Designing a minibinder against DivK

The surface to keep in mind is a pair of helices on the target and the short loop leading into the second. It has a hydrophobic middle and several acidic side chains around the edge. The target is the putative polar-differentiation response regulator DivK from Cupriavidus necator, and our binder is a helical protein of 66 residues. Every structure and binding effect here is computed, and none has been measured.

Target sequence: MPRRRVLVVDDNADSADSMAELLGLLGHEARAAHGGQQALDLVAEFRPDCVLLDLEMPDMSGFEVLPVLRQACAPRAVQFLALTGRGTAEDQRRSELAGFHAHLTKPLAIEALSRALAAPAPYKER

Starting binder: MSKRRRREIRRYIAFAEMIKQAFGGLTPEEEAEIEEIFRKYKNPAEGLEELKKLARRLIARRKARR

Predicted complex (target, then binder):
Amino acid sequence: MPRRRVLVVDDNADSADSMAELLGLLGHEARAAHGGQQALDLVAEFRPDCVLLDLEMPDMSGFEVLPVLRQACAPRAVQFLALTGRGTAEDQRRSELAGFHAHLTKPLAIEALSRALAAPAPYKER
Amino acid sequence: MSKRRRREIRRYIAFAEMIKQAFGGLTPEEEAEIEEIFRKYKNPAEGLEELKKLARRLIARRKARR
Repeated sequence: MPRRRVLVVDDNADSADSMAELLGLLGHEARAAHGGQQALDLVAEFRPDCVLLDLEMPDMSGFEVLPVLRQACAPRAVQFLALTGRGTAEDQRRSELAGFHAHLTKPLAIEALSRALAAPAPYKER
Repeated sequence: MSKRRRREIRRYIAFAEMIKQAFGGLTPEEEAEIEEIFRKYKNPAEGLEELKKLARRLIARRKARR
């Protein structure tokens, strides 16, 4: 399994920290950010190639955070994975239209997480 | 109970819940391993380290089944 650099963004610190720890045990490098602002503070130093972004955050939703983080990481191509309790086909379409590369529903199984992280790096044709 | 101690206990419990969710449901034997850790390790920092060891074993078990 290719090693990734994953930034986990979730305002619930216990969830974010636990997911980062699990990713580490799976062989990845991971950091937790406890909200959109903390994620912005970390991306320059950590330089993730993947962001696991919770959509249901009270101050700034993952939909609001996505474009800001993408700009902060530019011109690096970074994979953005949505994490949410909402799993309908409409929810998935919304996250895809917003620019997320995958839509992962809670509770998140290791199989789904690993499959998403093994996918080819996102590419943007200019 | 101190604010720091409460955070440590939450982390301990939260990681156990992460394990239960991440592996798509645990066998009764695997659930018992978590319960034994909680019974044996009252210090949450020590308990969390044991849960990490358990998670490594569960990852290895899942790979061996394939």

At the outset, the binder's first helix runs from target D14 and D17, across S18, M19 and L22, to P107 and I110. Its third helix covers target E21, L25 and L26. Mutations always refer to the binder. Each candidate is made from, and compared with, the best design so far, which we call the reference.

1. We begin with F15L/F23N. Binder F15 lies against target S18 and E21, and F23, in a loop, rests on target I110. The pair appears strongly detrimental to predicted binding. No reliable bound arrangement emerges, so we have no new contacts to inspect. Losing two aromatic rings probably removes too much nonpolar surface, though we cannot say which matters more.

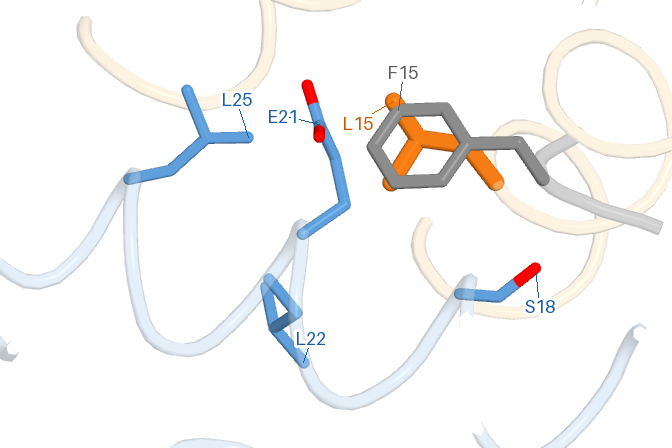
F15L is shown near target S18, E21, L22 and L25, with the old side chain in gray, the new one in orange and target residues in blue. These views use one predicted model apiece and draw its polar contacts as dashes; only those that persist from model to model count as bonds in the text.

2. Next comes Q21V/A55L/I59S/R66A. Binder Q21 sits on target P107, A55 grazes target L25, I59 covers target L25 and L26, and R66 has no steady partner. After these mutations, the binder shows a large predicted loss in affinity relative to the reference. Its placement is again uncertain. A small polar serine facing two leucines is a plausible cause, but it is only one of four changes.

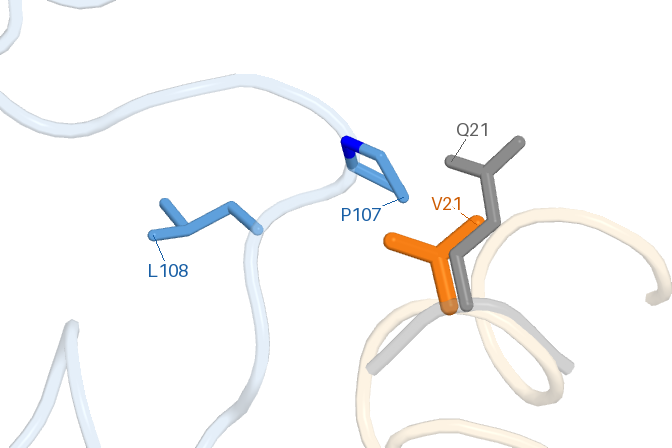
Q21V is shown beside target P107 and L108, with the variant laid onto the earlier design's pose.

3. Now take R10M/R11H/A22L/R56F. Binder R10 and R11 form salt bridges with target D14 and D17. A22 touches target I110 and shares a backbone hydrogen bond with it, while R56 leans on target L25. Modelled binding under these mutations is severely impaired, and the binder finds no convincing position. Removing three arginines opposite an acidic rim may be responsible, so this says little about leucine at position 22 itself.

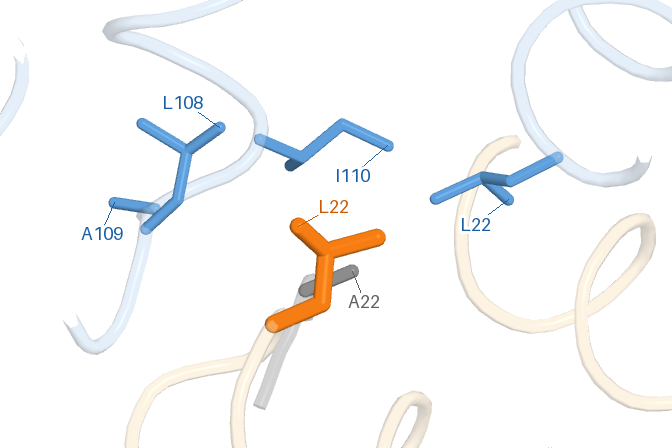
A22L is shown among target L22, L108, A109 and I110.

4. In A14S/R66H, the first-helix A14 sits against target D14, and the terminal R66 makes no lasting contact. It would seem that the pair leaves predicted affinity lower. The serine hydrogen-bonds to target S18 and the backbone of D14, H66 stays free, and binder R11 loses its bridge to target D17. New hydrogen bonds need not be a net gain, perhaps because a hydroxyl must give up water to make them.

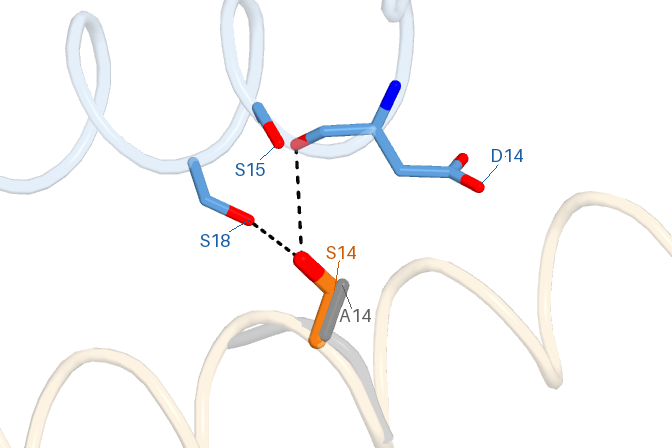
A14S is shown with target D14, S15 and S18.

5. With A22N/R66Q, we return to the alanine on target I110 and the unengaged last residue. The predicted effect on binding is very unfavorable. Binder N22 keeps the backbone bond to target I110, and now touches target L108 and hydrogen-bonds to its backbone. However, it no longer packs against I110, and binder M18 loses target M19. Since Q66 has no steady contact, the likelier problem is a polar amide in hydrophobic surroundings.

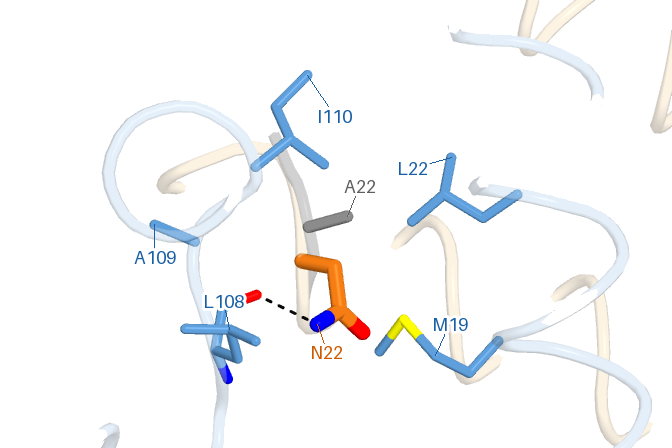
A22N is shown among target M19, L22, L108, A109 and I110.

6. Consider R56K/R66V, which changes the third-helix arginine lying on target L25, along with the free terminal one. Modelled engagement of the target persists essentially unchanged. K56 still lies on L25, and V66 finds no partner. Lysine and arginine both have a hydrocarbon stem, which may be all that leucine needs. With no gain, the starting design remains the reference.

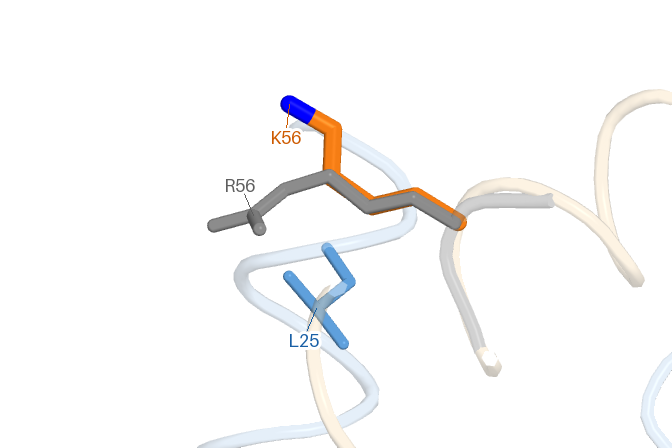
R56K is shown against target L25.

7. The next candidate is R11F/A14H/A22G/R66Y. Binder R11 pairs with target D17, A14 touches target D14, A22 touches target I110, and R66 is free. The combination appears highly detrimental to binding in the prediction. Yet there are new contacts: F11 meets target D17 and S18, H14 meets D14 and S15, and Y66 reaches E111. G22 keeps only the backbone bond. These additions probably cannot repay the lost salt bridge and the lost packing on target I110, and glycine also tends to weaken a helix.

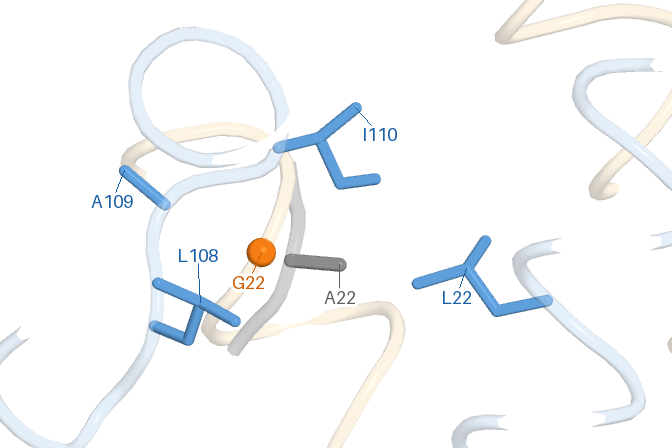
A22G is shown near target L22, L108, A109 and I110.

8. We turn to A22F/L48H. Binder A22 reaches only target I110, and L48, in the third helix, has no steady contact. After these mutations, the binder shows a predicted gain in affinity, and this becomes the reference. F22 keeps the backbone bond and packs against target M19, L22, L26, A109, I110 and L113. H48 touches target E21 and hydrogen-bonds to it. Binder F15 also picks up target L22, and M18 picks up target S15. The ring seems to fill a hydrophobic hollow between the target's helices, although the histidine may share the credit.

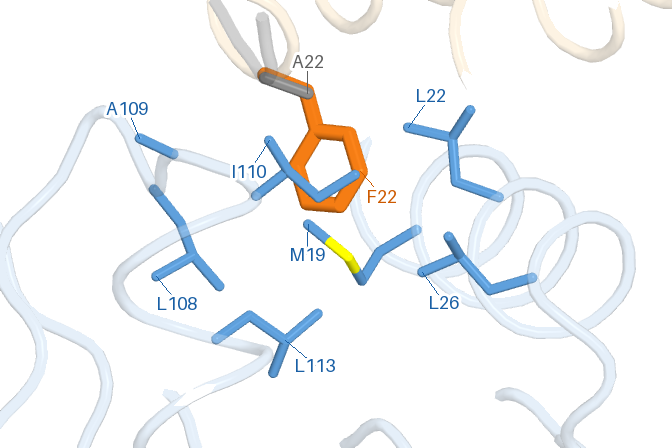
A22F is shown among target M19, L22, L26, L108, A109, I110 and L113.

9. In E8N/Q21D, binder E8 has no regular partner and Q21 rests on target P107. Predicted binding is preserved, and we keep the reference. N8 remains unengaged, while D21 still touches the proline. That contact seems undemanding, since a shorter, charged side chain serves about equally well.

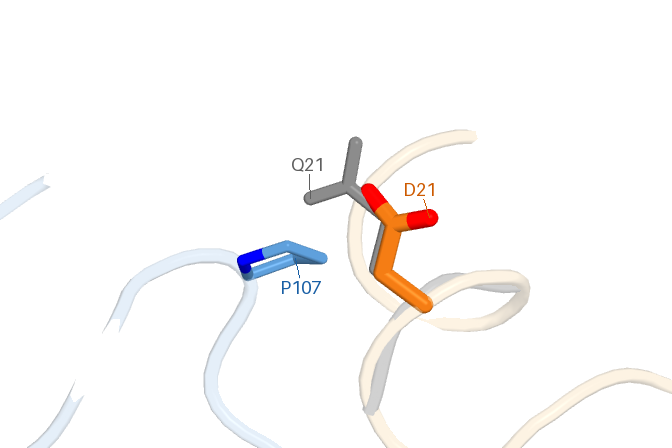
Q21D is shown against target P107.

10. Now for A14G/M18F/Q21A/F23L. Binder A14 touches target D14, and M18 spans target S15, S18, M19 and L22. Q21 and F23 lie on target P107 and I110. It would seem that these mutations leave modelled affinity lower. F18 and A21 keep the same partners, but G14 loses its contact and L23 only brushes I110. Further away, binder F15 stops packing on target E21, K52 loses its bridge to it, and I59 leaves target L25. The binder may be seated differently, for which no single mutation can be blamed.

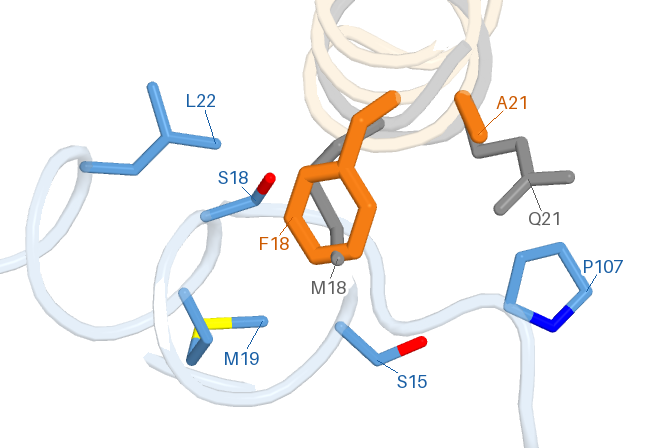
M18F and Q21A are shown with target S15, S18, M19, L22 and P107.

11. Next is R11K/F22A/I37V/K63R. In this reference, binder R11 bridges to target E21, F22 occupies the hollow, and I37 and K63 have no steady contacts. The computed effect on binding is unfavorable. A22 retains only target I110. K11 grazes target D14, D17 and S18, R63 grazes target L26, and V37 stays clear. Binder F15 trades target L22 for L25, M18 loses target S15, and H48 stops packing on target E21. Emptying the hollow is the likeliest cause, which supports a role for F22 without isolating it.

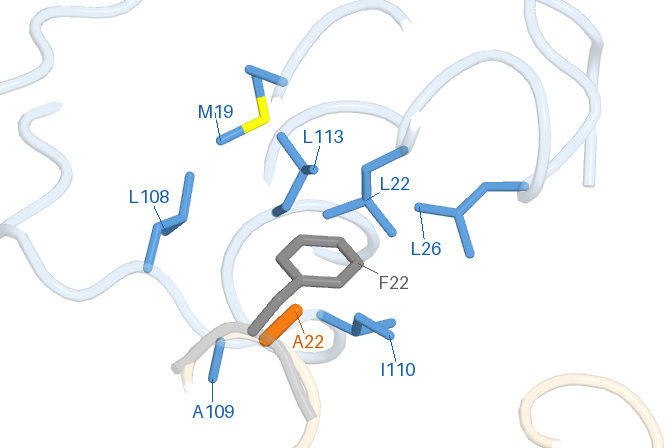
F22A is shown among target M19, L22, L26, L108, A109, I110 and L113.

12. Take R11K/G24P/R62Y/K63Q. Binder R11 bridges to target E21, while the loop residue G24 and the third-helix R62 and K63 have no lasting contacts. Predicted engagement of the target intensifies, and all four mutations pass into the new reference. P24 rests on target A109. Y62 lies against target I110, E111 and S114 and hydrogen-bonds to E111. K11 only skims target D14 and D17, as Q63 does L26. Tyrosine suits this mixed surface, offering a ring to the isoleucine and a hydroxyl to the glutamate, and proline may stiffen the loop. Either could explain the gain, which comes despite the lost salt bridge.

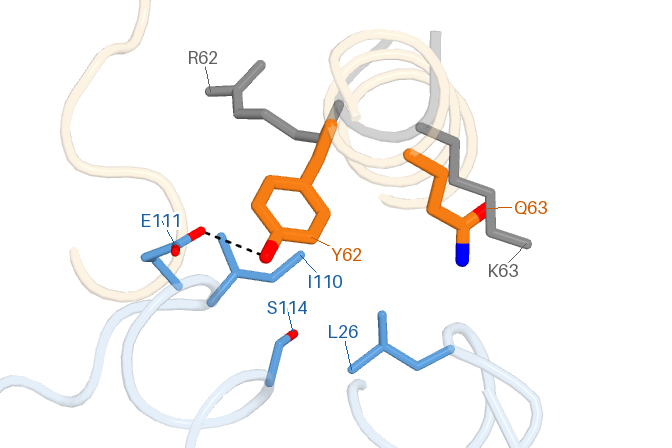
R62Y and K63Q are shown with target L26, I110, E111 and S114.

13. In F15L/K52I/I59N/Y62V, all four positions contact the target. Binder F15 covers target S18, E21 and L22, and K52 lies along target E21 and L25, forming a salt bridge with E21. I59 covers target L25 and L26, and Y62 holds the patch around target E111. The set appears strongly detrimental to predicted binding. L15, N59 and V62 make only glancing contacts. I52 touches target E21 but cannot pair with its charge, and binder H48 no longer packs there. Shorter side chains seem to loosen the interface in several places at once.

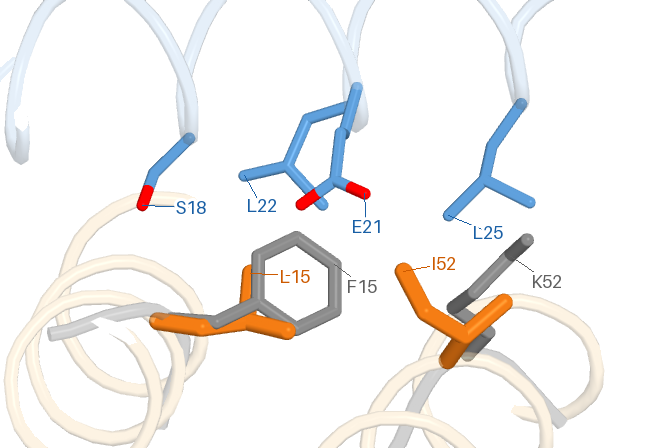
F15L and K52I are shown with target S18, E21, L22 and L25.

14. Now consider F15Y/F23Y/K52R/A55L. Binder F15 covers target S18, E21 and L22, F23 touches target I110, K52 bridges to target E21, and A55 grazes target L22 and L25. After these mutations, the binder shows a steep loss in modelled affinity. R52 keeps the bridge and L55 packs on both leucines, but Y15 hardly reaches the target and Y23 has no steady contact. Binder M18 loses target S15 and M19, and F22 also loses M19. The added hydroxyls or the bulk at position 55 may push the first helix away, so even conservative-looking changes can add up badly.

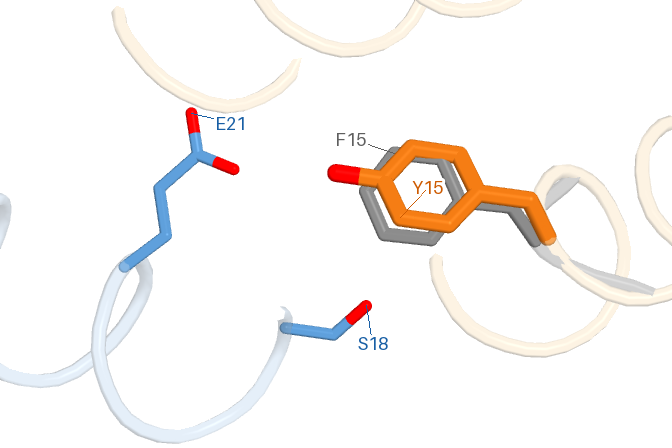
F15Y is shown near target S18 and E21, with the old binder laid onto the new pose.

15. We come to A14Q/Q21W/F22V/I59Y. Binder A14 and Q21 touch target D14 and P107, F22 fills the hollow, and I59 covers target L25 and L26. Computed binding under these mutations is impaired. Q14 and W21 gain no new partners, and Y59 trades target L25 for I110, while binder F15 picks up L25. V22 keeps the backbone bond but packs only on target L22 and I110. Valine is probably too short for the hollow, and extra bulk elsewhere does not seem to compensate.

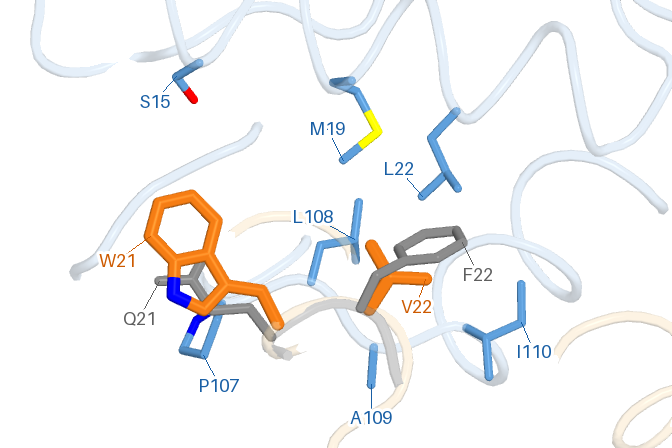
F22V and Q21W are shown with target S15, M19, L22, P107, L108, A109 and I110.

16. In F15Q/K52L, both old residues touch target E21, with F15 also on target S18 and L22, and K52 on target L25. It would seem that the pair leaves predicted affinity lower. Q15 hydrogen-bonds to S18 and touches only that residue. L52 lies against E21 with no salt bridge. Binder H48 stops packing on target E21, and R56 leaves target L25. One hydrogen bond is apparently poor payment for an aromatic surface and a charge pair.

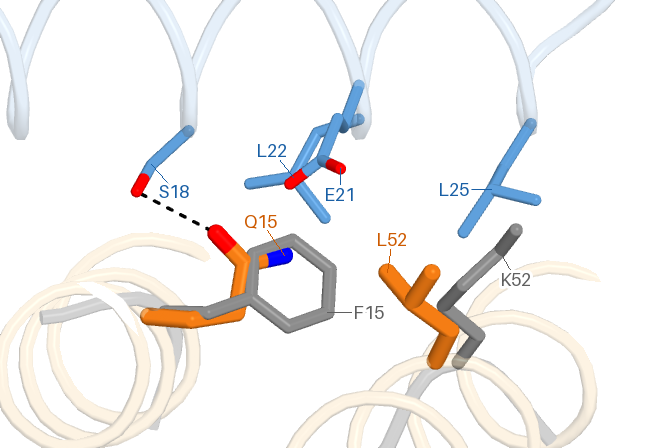
F15Q and K52L are shown with target S18, E21, L22 and L25.

The best design overall is therefore candidate 12, which carries R11K/A22F/G24P/L48H/R62Y/K63Q. It is predicted to bind better than the starting design, and its interface is modelled with confidence.

Final binder: MSKRRRREIRKYIAFAEMIKQFFPGLTPEEEAEIEEIFRKYKNPAEGHEELKKLARRLIARYQARR

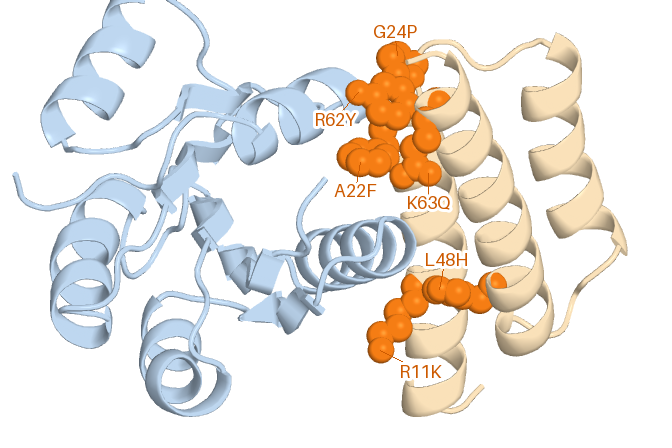
The whole final complex is shown with the target in pale blue, the binder in pale orange and the side chains that differ from the start as orange spheres.

So what does this surface want? Bearing in mind that mutations always came in groups, the predictions favor a hydrophobic center. Binder F22 fills the hollow lined by target M19, L22, L26, I110 and L113, with its backbone bonded to I110. Binder F15 and M18 cover target S18 and L22, F23 rests on target I110, and I59 covers target L25 and L26.

At the rim, they favor side chains that both pack and complement an acid: binder H48 and K52 at target E21, and Y62 at target E111. They also favor keeping binder A14 against target D14 and P24 against target A109. There seems to be more freedom at binder positions 8, 21 and 66, and lysine can stand in for arginine at 56.

The predictions argue against small or polar residues at binder position 22, polar ones at 59, and removing the positive charge at 52. Every candidate that replaces F15 or F23 also fares worse. Above all, they discourage giving up hydrophobic packing for an extra hydrogen bond.